# Mutational analysis of a minibinder against a family 20 carbohydrate-binding module

The starting design was a helical minibinder of 65 residues, modelled with its third helix lying against a carbohydrate-binding module family 20 domain-containing protein from Kitasatospora cineracea.

Target sequence: MSSAPRRGDTAAAGTISPIDERWNVSDGAPAAAAFHATATTAYGQNPYLAGNLAELGGWDPAKAVPLTTGSGSYPVWSAGLQLPAGTPIAYEYLLKNPDGTVIWESGDNRTATTPPTGTFTADDTWR

Starting binder sequence: QLMSREEFIRFVEEAMEESEEGPLSEEQLREIKEALRAGDFDKAKKLLYKFKGGFREALEIVLSL

This is the structural model for those sequences.
Amino acid sequence: MSSAPRRGDTAAAGTISPIDERWNVSDGAPAAAAFHATATTAYGQNPYLAGNLAELGGWDPAKAVPLTTGSGSYPVWSAGLQLPAGTPIAYEYLLKNPDGTVIWESGDNRTATTPPTGTFTADDTWR
Amino acid sequence: QLMSREEFIRFVEEAMEESEEGPLSEEQLREIKEALRAGDFDKAKKLLYKFKGGFREALEIVLSL
């Protein structure tokens, strides 16, 4: 075990060094990302988000990000995650069936660039 | 972030050892070839997963580029 003797764990963000406001640009801070996908699903069928970034599972359907919905939101399915800021992404939705098969949505990959600061939001409809 | 050629080769070589793959149509192979020729290795990787195949063909193509 090579854990360094780190202290100051209670000296939270309030003691941060005097970083100028440009520090919020894309070169360091992650962007909050909210994905909303409208999809009607069959019983036991669940939608997922796949994409090129490691945070999106690197296109591996086994690592795709699950989307969730509730009685007040259906048929809108959502996921929130942290993505690199100022970063081009490619993504696509998929459905996983109870038997383990996967359906990828039709069409070309969806593309976007996460903002350098603030929140990225996608409002998509299953194709 | 963007997948390099070398990362793609490693991915395909590892996947060929672990996965079964089915035959692809000529159109599916064309899509993979076009992505590889454009240097879009992320798209090529996605297509290999989506089509569940073409790993050996993709490796041959990328090595010939």
């Amino acid at each position: 075990m090579s854990s360094a003797p780190r202290r100051g764990d209670t000296a939270a963000a309030g003691t941060i060094s005097p970083i100028d406001e440009r520090w919020n640009v894309s070169d360091g801070a992650p962007a909050a990302a909210a994905f909303h996908a409208t999809a009607t699903t069959a019983y036991g069928q669940n939608p997922y988000l796949a994409g090129n970034l490691a945070e999106l599972g690197g296109w591996d359907p086994a690592k795709a990000v699950p989307l969730t919905t509730g009685s007040g939101s259906y048929p809108v399915w959502s996921a929130g995650l942290q993505l690199p800021a100022g970063t081009p992404i490619a993504y696509e939705y998929l459905l996983k069936n109870p038997d383990g098969t996967v359906i990828w949505e039709s069409g070309d990959n969806r593309t976007a660039t996460t903002p350098p600061t603030g929140t990225f939001t996608a409002d998509d409809t299953w194709r | 972030q963007l997948m390099s050629r070398e990362e793609f080769i490693r991915f395909v070589e590892e996947a060929m050892e672990e996965s079964e793959e089915g035959p692809l149509s000529e159109e599916q192979l064309r899509e993979i070839k076009e992505a590889l020729r454009a240097g879009d290795f992320d798209k090529a990787k996605k297509l290999l997963y989506k089509f569940k195949g073409g790993f050996r063909e993709a490796l041959e193509i990328v090595l010939s580029l």

On helix 3 of the binder, D42, K45 and Y49 met the target loop running from G58 to P61, and all three touched its tryptophan, W59. Binder K46 reached from that tryptophan to target N109 and the strand residues E92 and W104, while binder K50 rested on W104. Outside the helix, binder Q1 lay against target T87.

All structures and binding effects described here were computed, not measured. Each round applied one or more mutations to the current lead, initially the starting design, and compared the variant with that lead.

## Helix 3 and the target's W59 loop

Round 1 tested K45Q. The original lysine donated a hydrogen bond to the backbone of target G58 and lay against W59. Introducing K45Q was predicted to lower binding to the target, and the mutation was dropped. Glutamine kept the contact with W59 but lost the hydrogen bond, suggesting that a longer, charged side chain was better placed to reach the loop backbone.

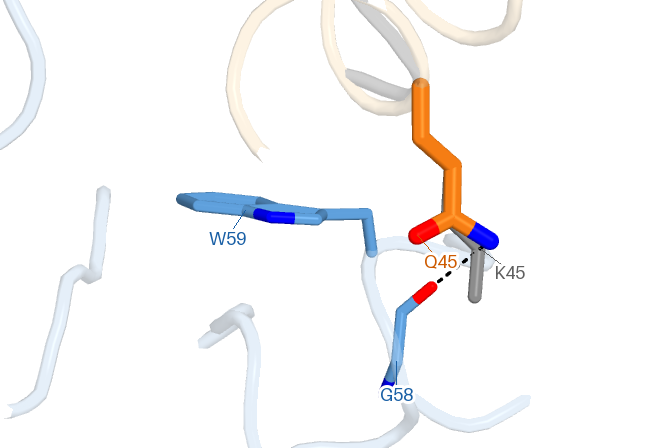
K45Q near target G58 and W59, with the old binder laid onto the new pose, the old side chain in gray, the new one in orange and target residues in blue. These views use one predicted model apiece and draw its polar contacts as dashes; the discussion ignores those that don't recur across predictions.

Round 2 tested Y49N, replacing a tyrosine that spread across target W59, D60 and P61. The mutation was expected to weaken binding greatly, so the lead was unchanged. The variant could not be placed reliably on the target. A small amide probably could not replace the broad surface that an aromatic ring offers to tryptophan and proline.

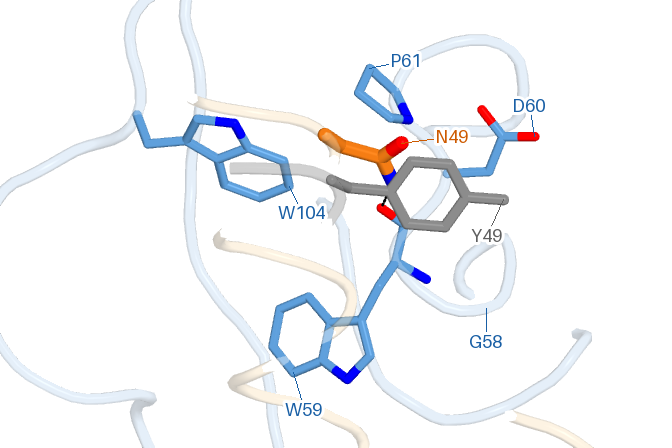
Y49N beside target G58, W59, D60, P61 and W104.

Round 3 introduced D42K/K46Q. Binder D42 had formed a backbone hydrogen bond with target W59. Binder K46 had lain against target W59, E92, W104 and N109, with a salt bridge to E92 and a hydrogen bond to N109. The predicted effect of the pair was much weaker binding, and it was discarded. No dependable model of the complex emerged. Neutral glutamine cannot form the salt bridge, but the charge reversal at position 42 may also have contributed.

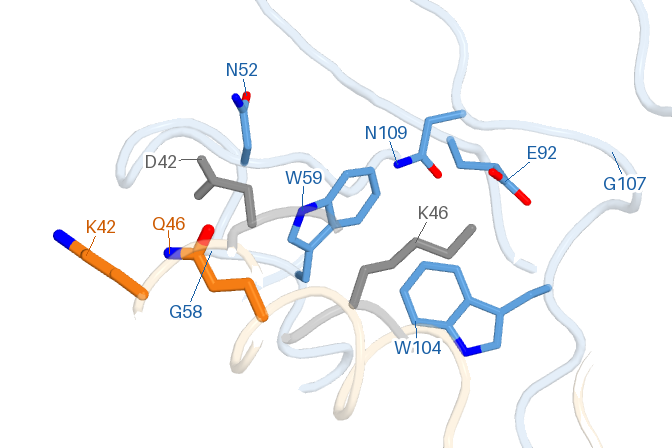
D42K/K46Q with target N52, W59, E92, W104 and N109.

Round 4 tested Q1Y/K46W, placing aromatic residues at the N terminus, which had touched target T87, and at the lysine paired with target E92. Against the current lead, the variant was predicted to lose on binding by a wide margin, and neither mutation was kept. Its position on the target was uncertain. Removal of the charge facing E92 was a plausible cause, although this round did not separate the two mutations.

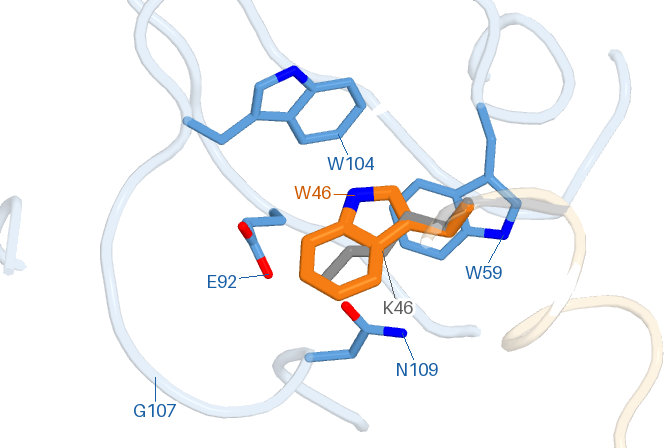
K46W near target W59, E92, W104 and N109, with the variant laid onto the earlier design's pose.

## The chain ends and the surface around target N109

Round 5 tested Q1S, shortening the terminal residue that had rested on target T87. With this mutation adopted, the target was predicted to be held more tightly, and the variant became the current lead. Serine made no persistent contact with the target. The contact with T87 was apparently dispensable, but the contacts did not explain the gain.

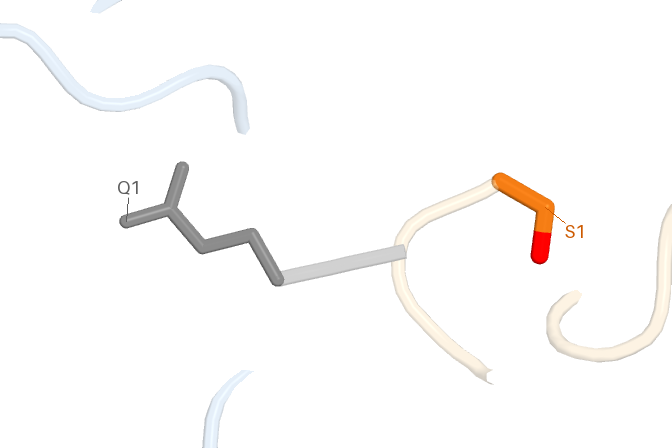
Q1S, with the old binder laid onto the new pose and no target residue close enough to be drawn.

Round 6 tested V62A in helix 4, where the valine had no lasting contact with the target. With this mutation made, recognition of the target was expected to continue essentially unaltered, and the lead kept its valine. Alanine likewise stayed clear of the target, consistent with a position that contributed little to the interface.

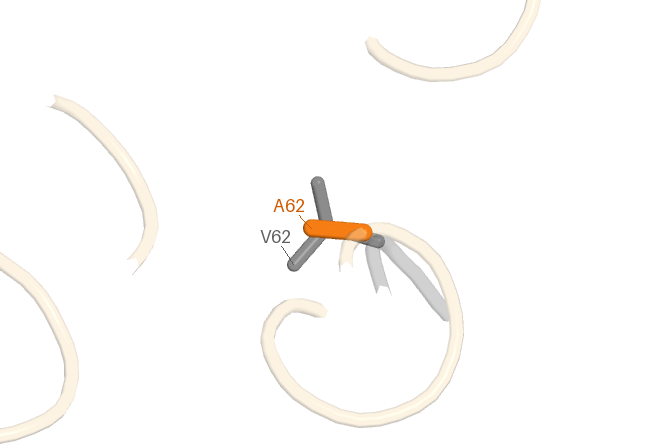
V62A, with no target residue near enough to appear.

Round 7 introduced D42N/K46Q, converting two charged residues to amides. Binder D42 had made the backbone hydrogen bond with target W59, while K46 had lain along target W59 and W104 and bonded to E92 and N109. Introducing the pair was predicted to lower binding sharply, and it was set aside. The variant had no well-defined placement. Rounds 3 and 7 shared K46Q, which pointed to loss of the lysine, although both also changed D42.

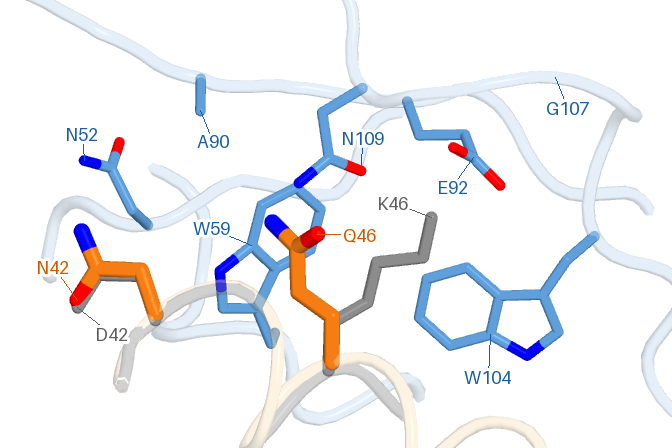
D42N/K46Q near target N52, W59, E92, W104 and N109, with the variant laid onto the earlier design's pose.

Round 8 tested K43L in helix 3, where the lysine had only grazed target D108. The mutation was expected to improve binding and joined Q1S in the lead. Leucine made a similarly marginal contact, now with target N109. Such light contacts did not account for the difference. Leucine may have stabilized the helix or spared the cost of partly burying a charge at the rim of the interface.

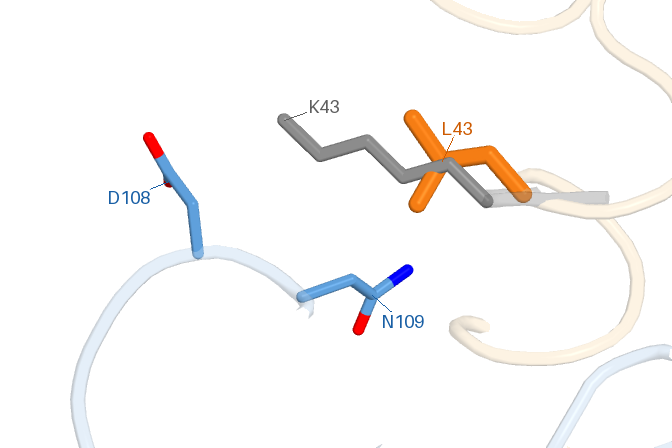
K43L beside target D108 and N109.

## The tryptophan patch and positions outside it

Round 9 tested Y49H, substituting a smaller ring for the tyrosine that covered target W59, D60 and P61. The expected effect was that binding became much weaker, and tyrosine was retained. Histidine touched the same residues, but the backbone hydrogen bond between binder D42 and target W59 disappeared. The smaller, more polar ring may have fitted the loop less well and altered how the helix sat.

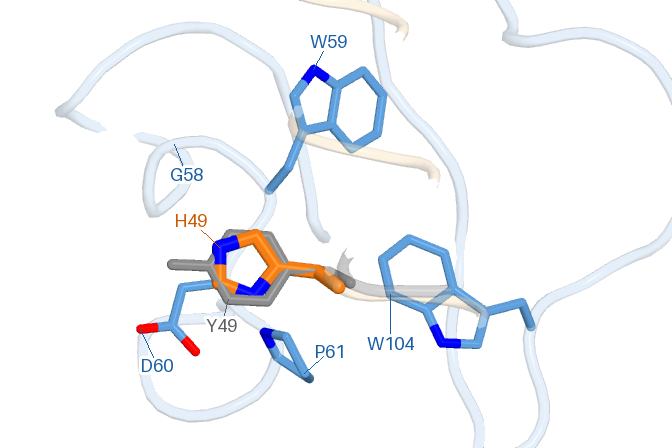
Y49H with the target G58 to P61 loop and W104.

Round 10 examined K46W alone. The lysine had lain against target W59, W104 and N109, forming the salt bridge to E92 and the hydrogen bond to N109. Against the current lead, K46W lost heavily on predicted binding, and it was not carried forward.

The new tryptophan contacted target W59, E92, W104, D108 and N109 but made neither polar bond. Elsewhere, binder L2 settled against target N52, and binder K50 gained a salt bridge to E92 and a hydrogen bond to the backbone of target E105. These additions evidently did not compensate. The site seemed to suit lysine, whose slender hydrocarbon chain can lie along aromatic rings while its charged tip reaches polar partners.

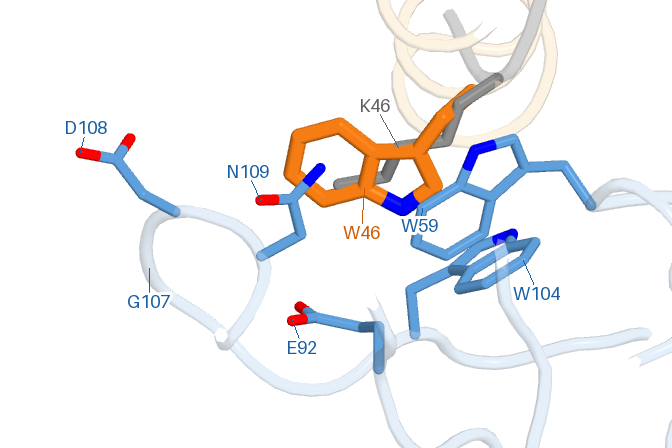
K46W among target W59, E92, W104, D108 and N109.

Round 11 introduced S19A/F55Y, in a binder loop and helix 4 respectively. Neither original residue had been in steady contact with the target. With the pair adopted, the target was expected to be held more tightly, and both mutations entered the lead. Neither new residue engaged the target, so the contacts offered no explanation. An effect on the binder's own fold was possible, but it could not be assigned to either mutation.

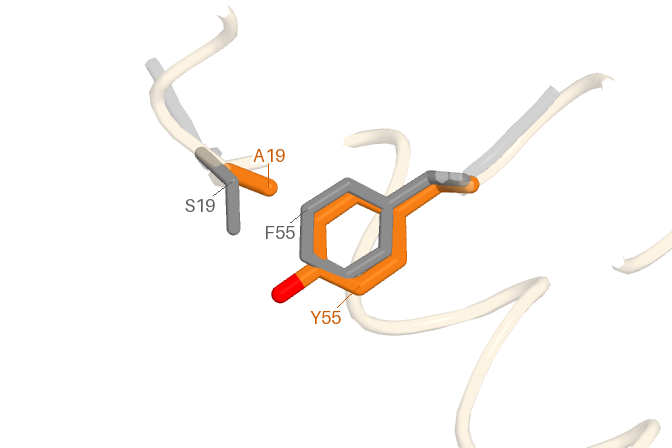
S19A/F55Y, with no target residue close enough to be shown.

Round 12 tested D42S/Y49R. In the current lead, D42 touched target N52 in addition to its backbone hydrogen bond with W59, and Y49 still covered target W59, D60 and P61. With both mutations made, recognition of the target was predicted to deteriorate severely, and the lead stood. No reliable bound arrangement was found. Both mutations altered residues facing the same target loop, and either could have been responsible.

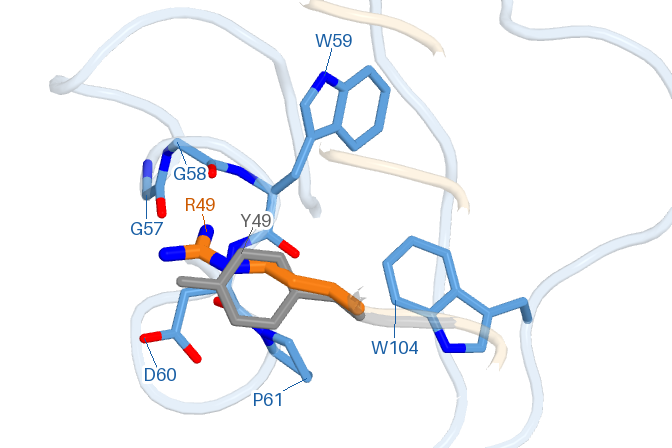
Y49R near target W59, D60, P61 and W104, with the variant laid onto the earlier design's pose.

Round 13 examined Y49R alone, again replacing the ring that lay over target W59, D60 and P61. Introducing it was predicted to lower binding greatly, and it was rejected. This variant also lacked a dependable placement, showing that Y49R could produce a large loss without D42S. Although arginine could in principle pair with D60, the site appeared to favor a broad, neutral ring over a complementary charge.

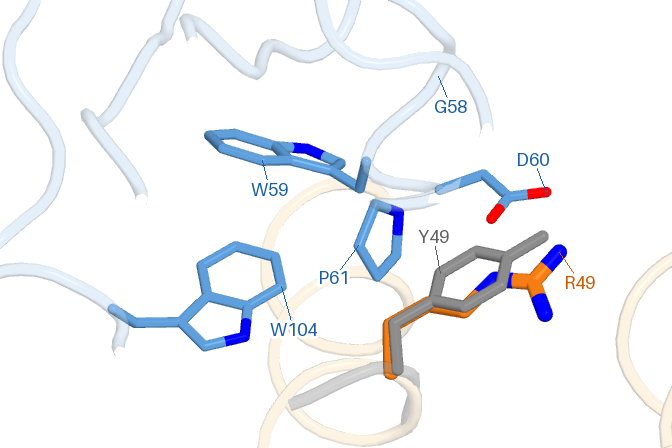
Y49R alongside target G58, W59, D60, P61 and W104.

Round 14 introduced L2I/Y49M. Binder L2, in the N-terminal loop, had brushed target N52, L53 and P88, while Y49 had rested on W59, D60 and P61. The pair was expected to weaken binding substantially, and neither mutation was kept. Isoleucine still skimmed N52 and L53, and methionine retained D60 and P61 but lost W59. That loss was the likelier cause, given the other results at position 49, although a contribution from L2I was not excluded.

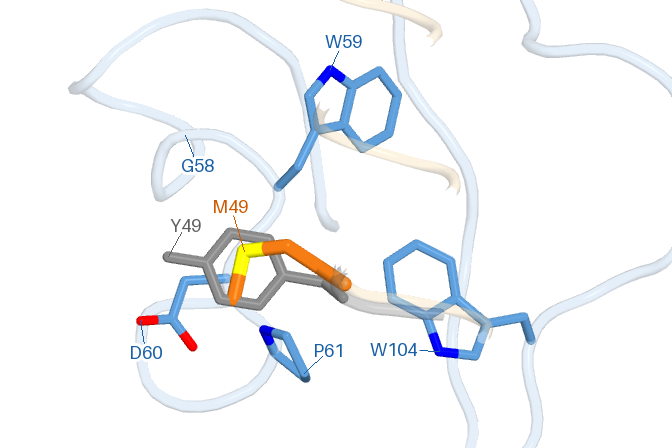
Y49M near target W59, D60, P61 and W104.

## The flanks of helix 3 and the N-terminal loop

Round 15 tested L43R, restoring a positive charge where leucine had lightly touched target N109. The predicted effect was weaker binding, so leucine stayed. Arginine made no persistent target contact, although binder Y49 gained one with target W104. Leucine had now outperformed both lysine and arginine, suggesting that a nonpolar residue suited this rim position better than a long cation.

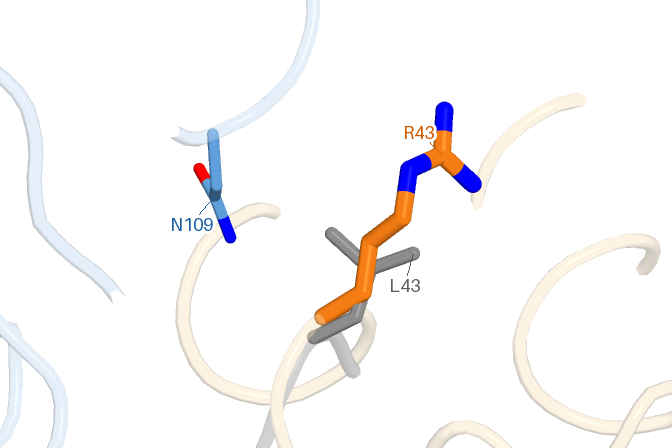
L43R beside target N109.

Round 16 tested K50F, replacing the helix 3 lysine that leaned on target W104. Against the current lead, K50F was expected to lose on binding by a large margin and was discarded. The variant could not be positioned with confidence. A neighboring tryptophan does not guarantee productive ring stacking, and phenylalanine may have been too bulky and rigid here, or may have removed a useful charge near target E92.

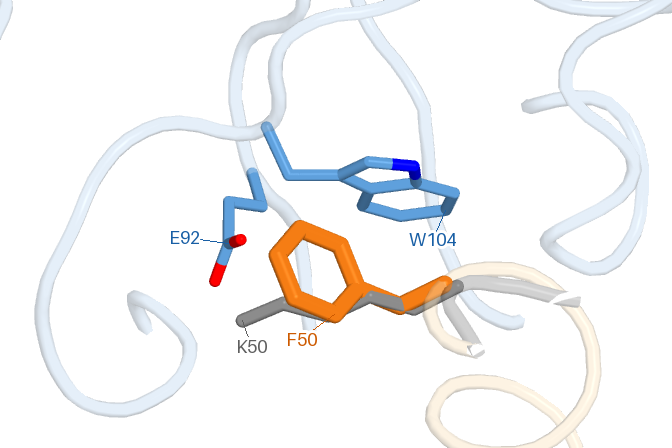
K50F near target E92 and W104, with the variant laid onto the earlier design's pose.

Round 17 tested L2Q, placing a polar side chain where leucine had grazed target N52, L53 and P88. Had it been adopted, the target would have been held about equally tightly according to the prediction, so the lead was unchanged. Glutamine had no steady target contact, and binder D42 no longer touched N52. These peripheral contacts therefore seemed to contribute little.

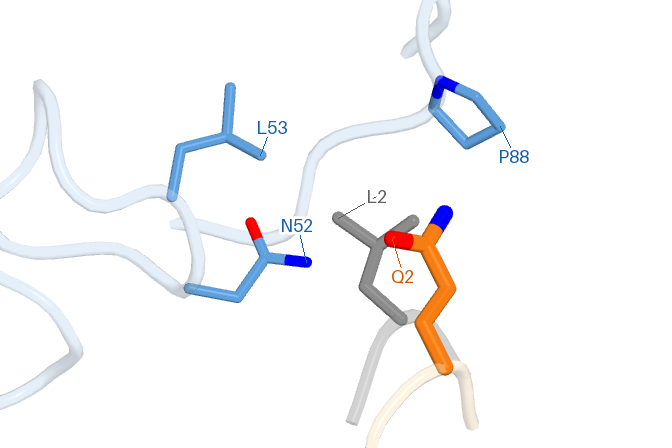
L2Q with target N52, L53 and P88.

Round 18 tested L2F, exchanging the same leucine, with its glancing contacts to target N52, L53 and P88, for an aromatic residue. With this mutation made, recognition of the target was predicted to improve, and the variant became the lead. Phenylalanine settled against A90 on a target strand. Binder D42 lost its contact with N52, and its backbone hydrogen bond with W59 gave way to a different hydrogen bond with the same residue. The larger ring probably reached a nonpolar surface that leucine, isoleucine and glutamine had not engaged.

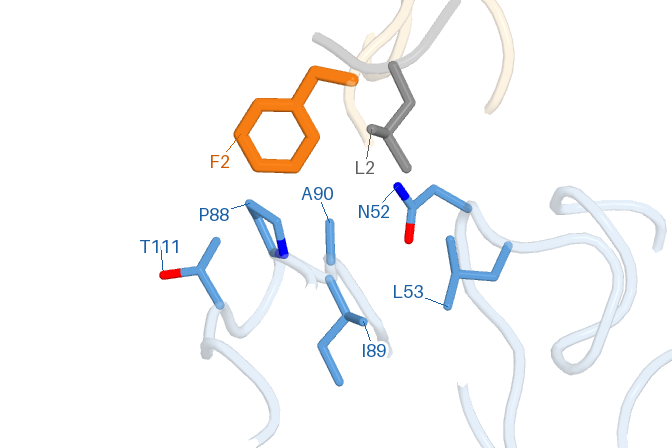
L2F among target N52, L53, P88, I89, A90 and T111.

## The complete interface

The best design overall carried Q1S/L2F/S19A/K43L/F55Y. It was predicted to bind far better than the starting design, and its interface was modelled with confidence.

Final binder sequence: SFMSREEFIRFVEEAMEEAEEGPLSEEQLREIKEALRAGDFDLAKKLLYKFKGGYREALEIVLSL

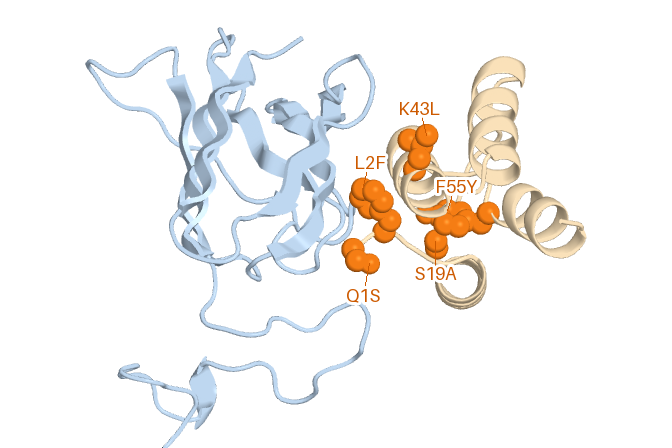
The whole final complex, with the target in pale blue, the binder in pale orange and side chains that differ from the start as orange spheres.

The predictions favored a binder that presented one helix to target W59 and W104 and kept its original contact residues. Position 46 called for lysine, lying along both tryptophans and bonding to target E92 and N109. Position 49 called for tyrosine over target W59, D60 and P61. Lysine was also preferred at position 45, reaching the target G58 backbone, and at position 50, against W104. Aspartate at position 42 supplied a hydrogen bond with W59, although its importance was never tested alone.

Around this core, the predictions favored phenylalanine at position 2 against target A90, leucine at position 43 and serine at position 1, together with the S19A/F55Y pair away from the interface. They disfavored smaller or nonaromatic residues at position 49, aromatic residues at positions 46 and 50, glutamine at position 45, paired replacement of D42 and K46, and a positive charge at position 43.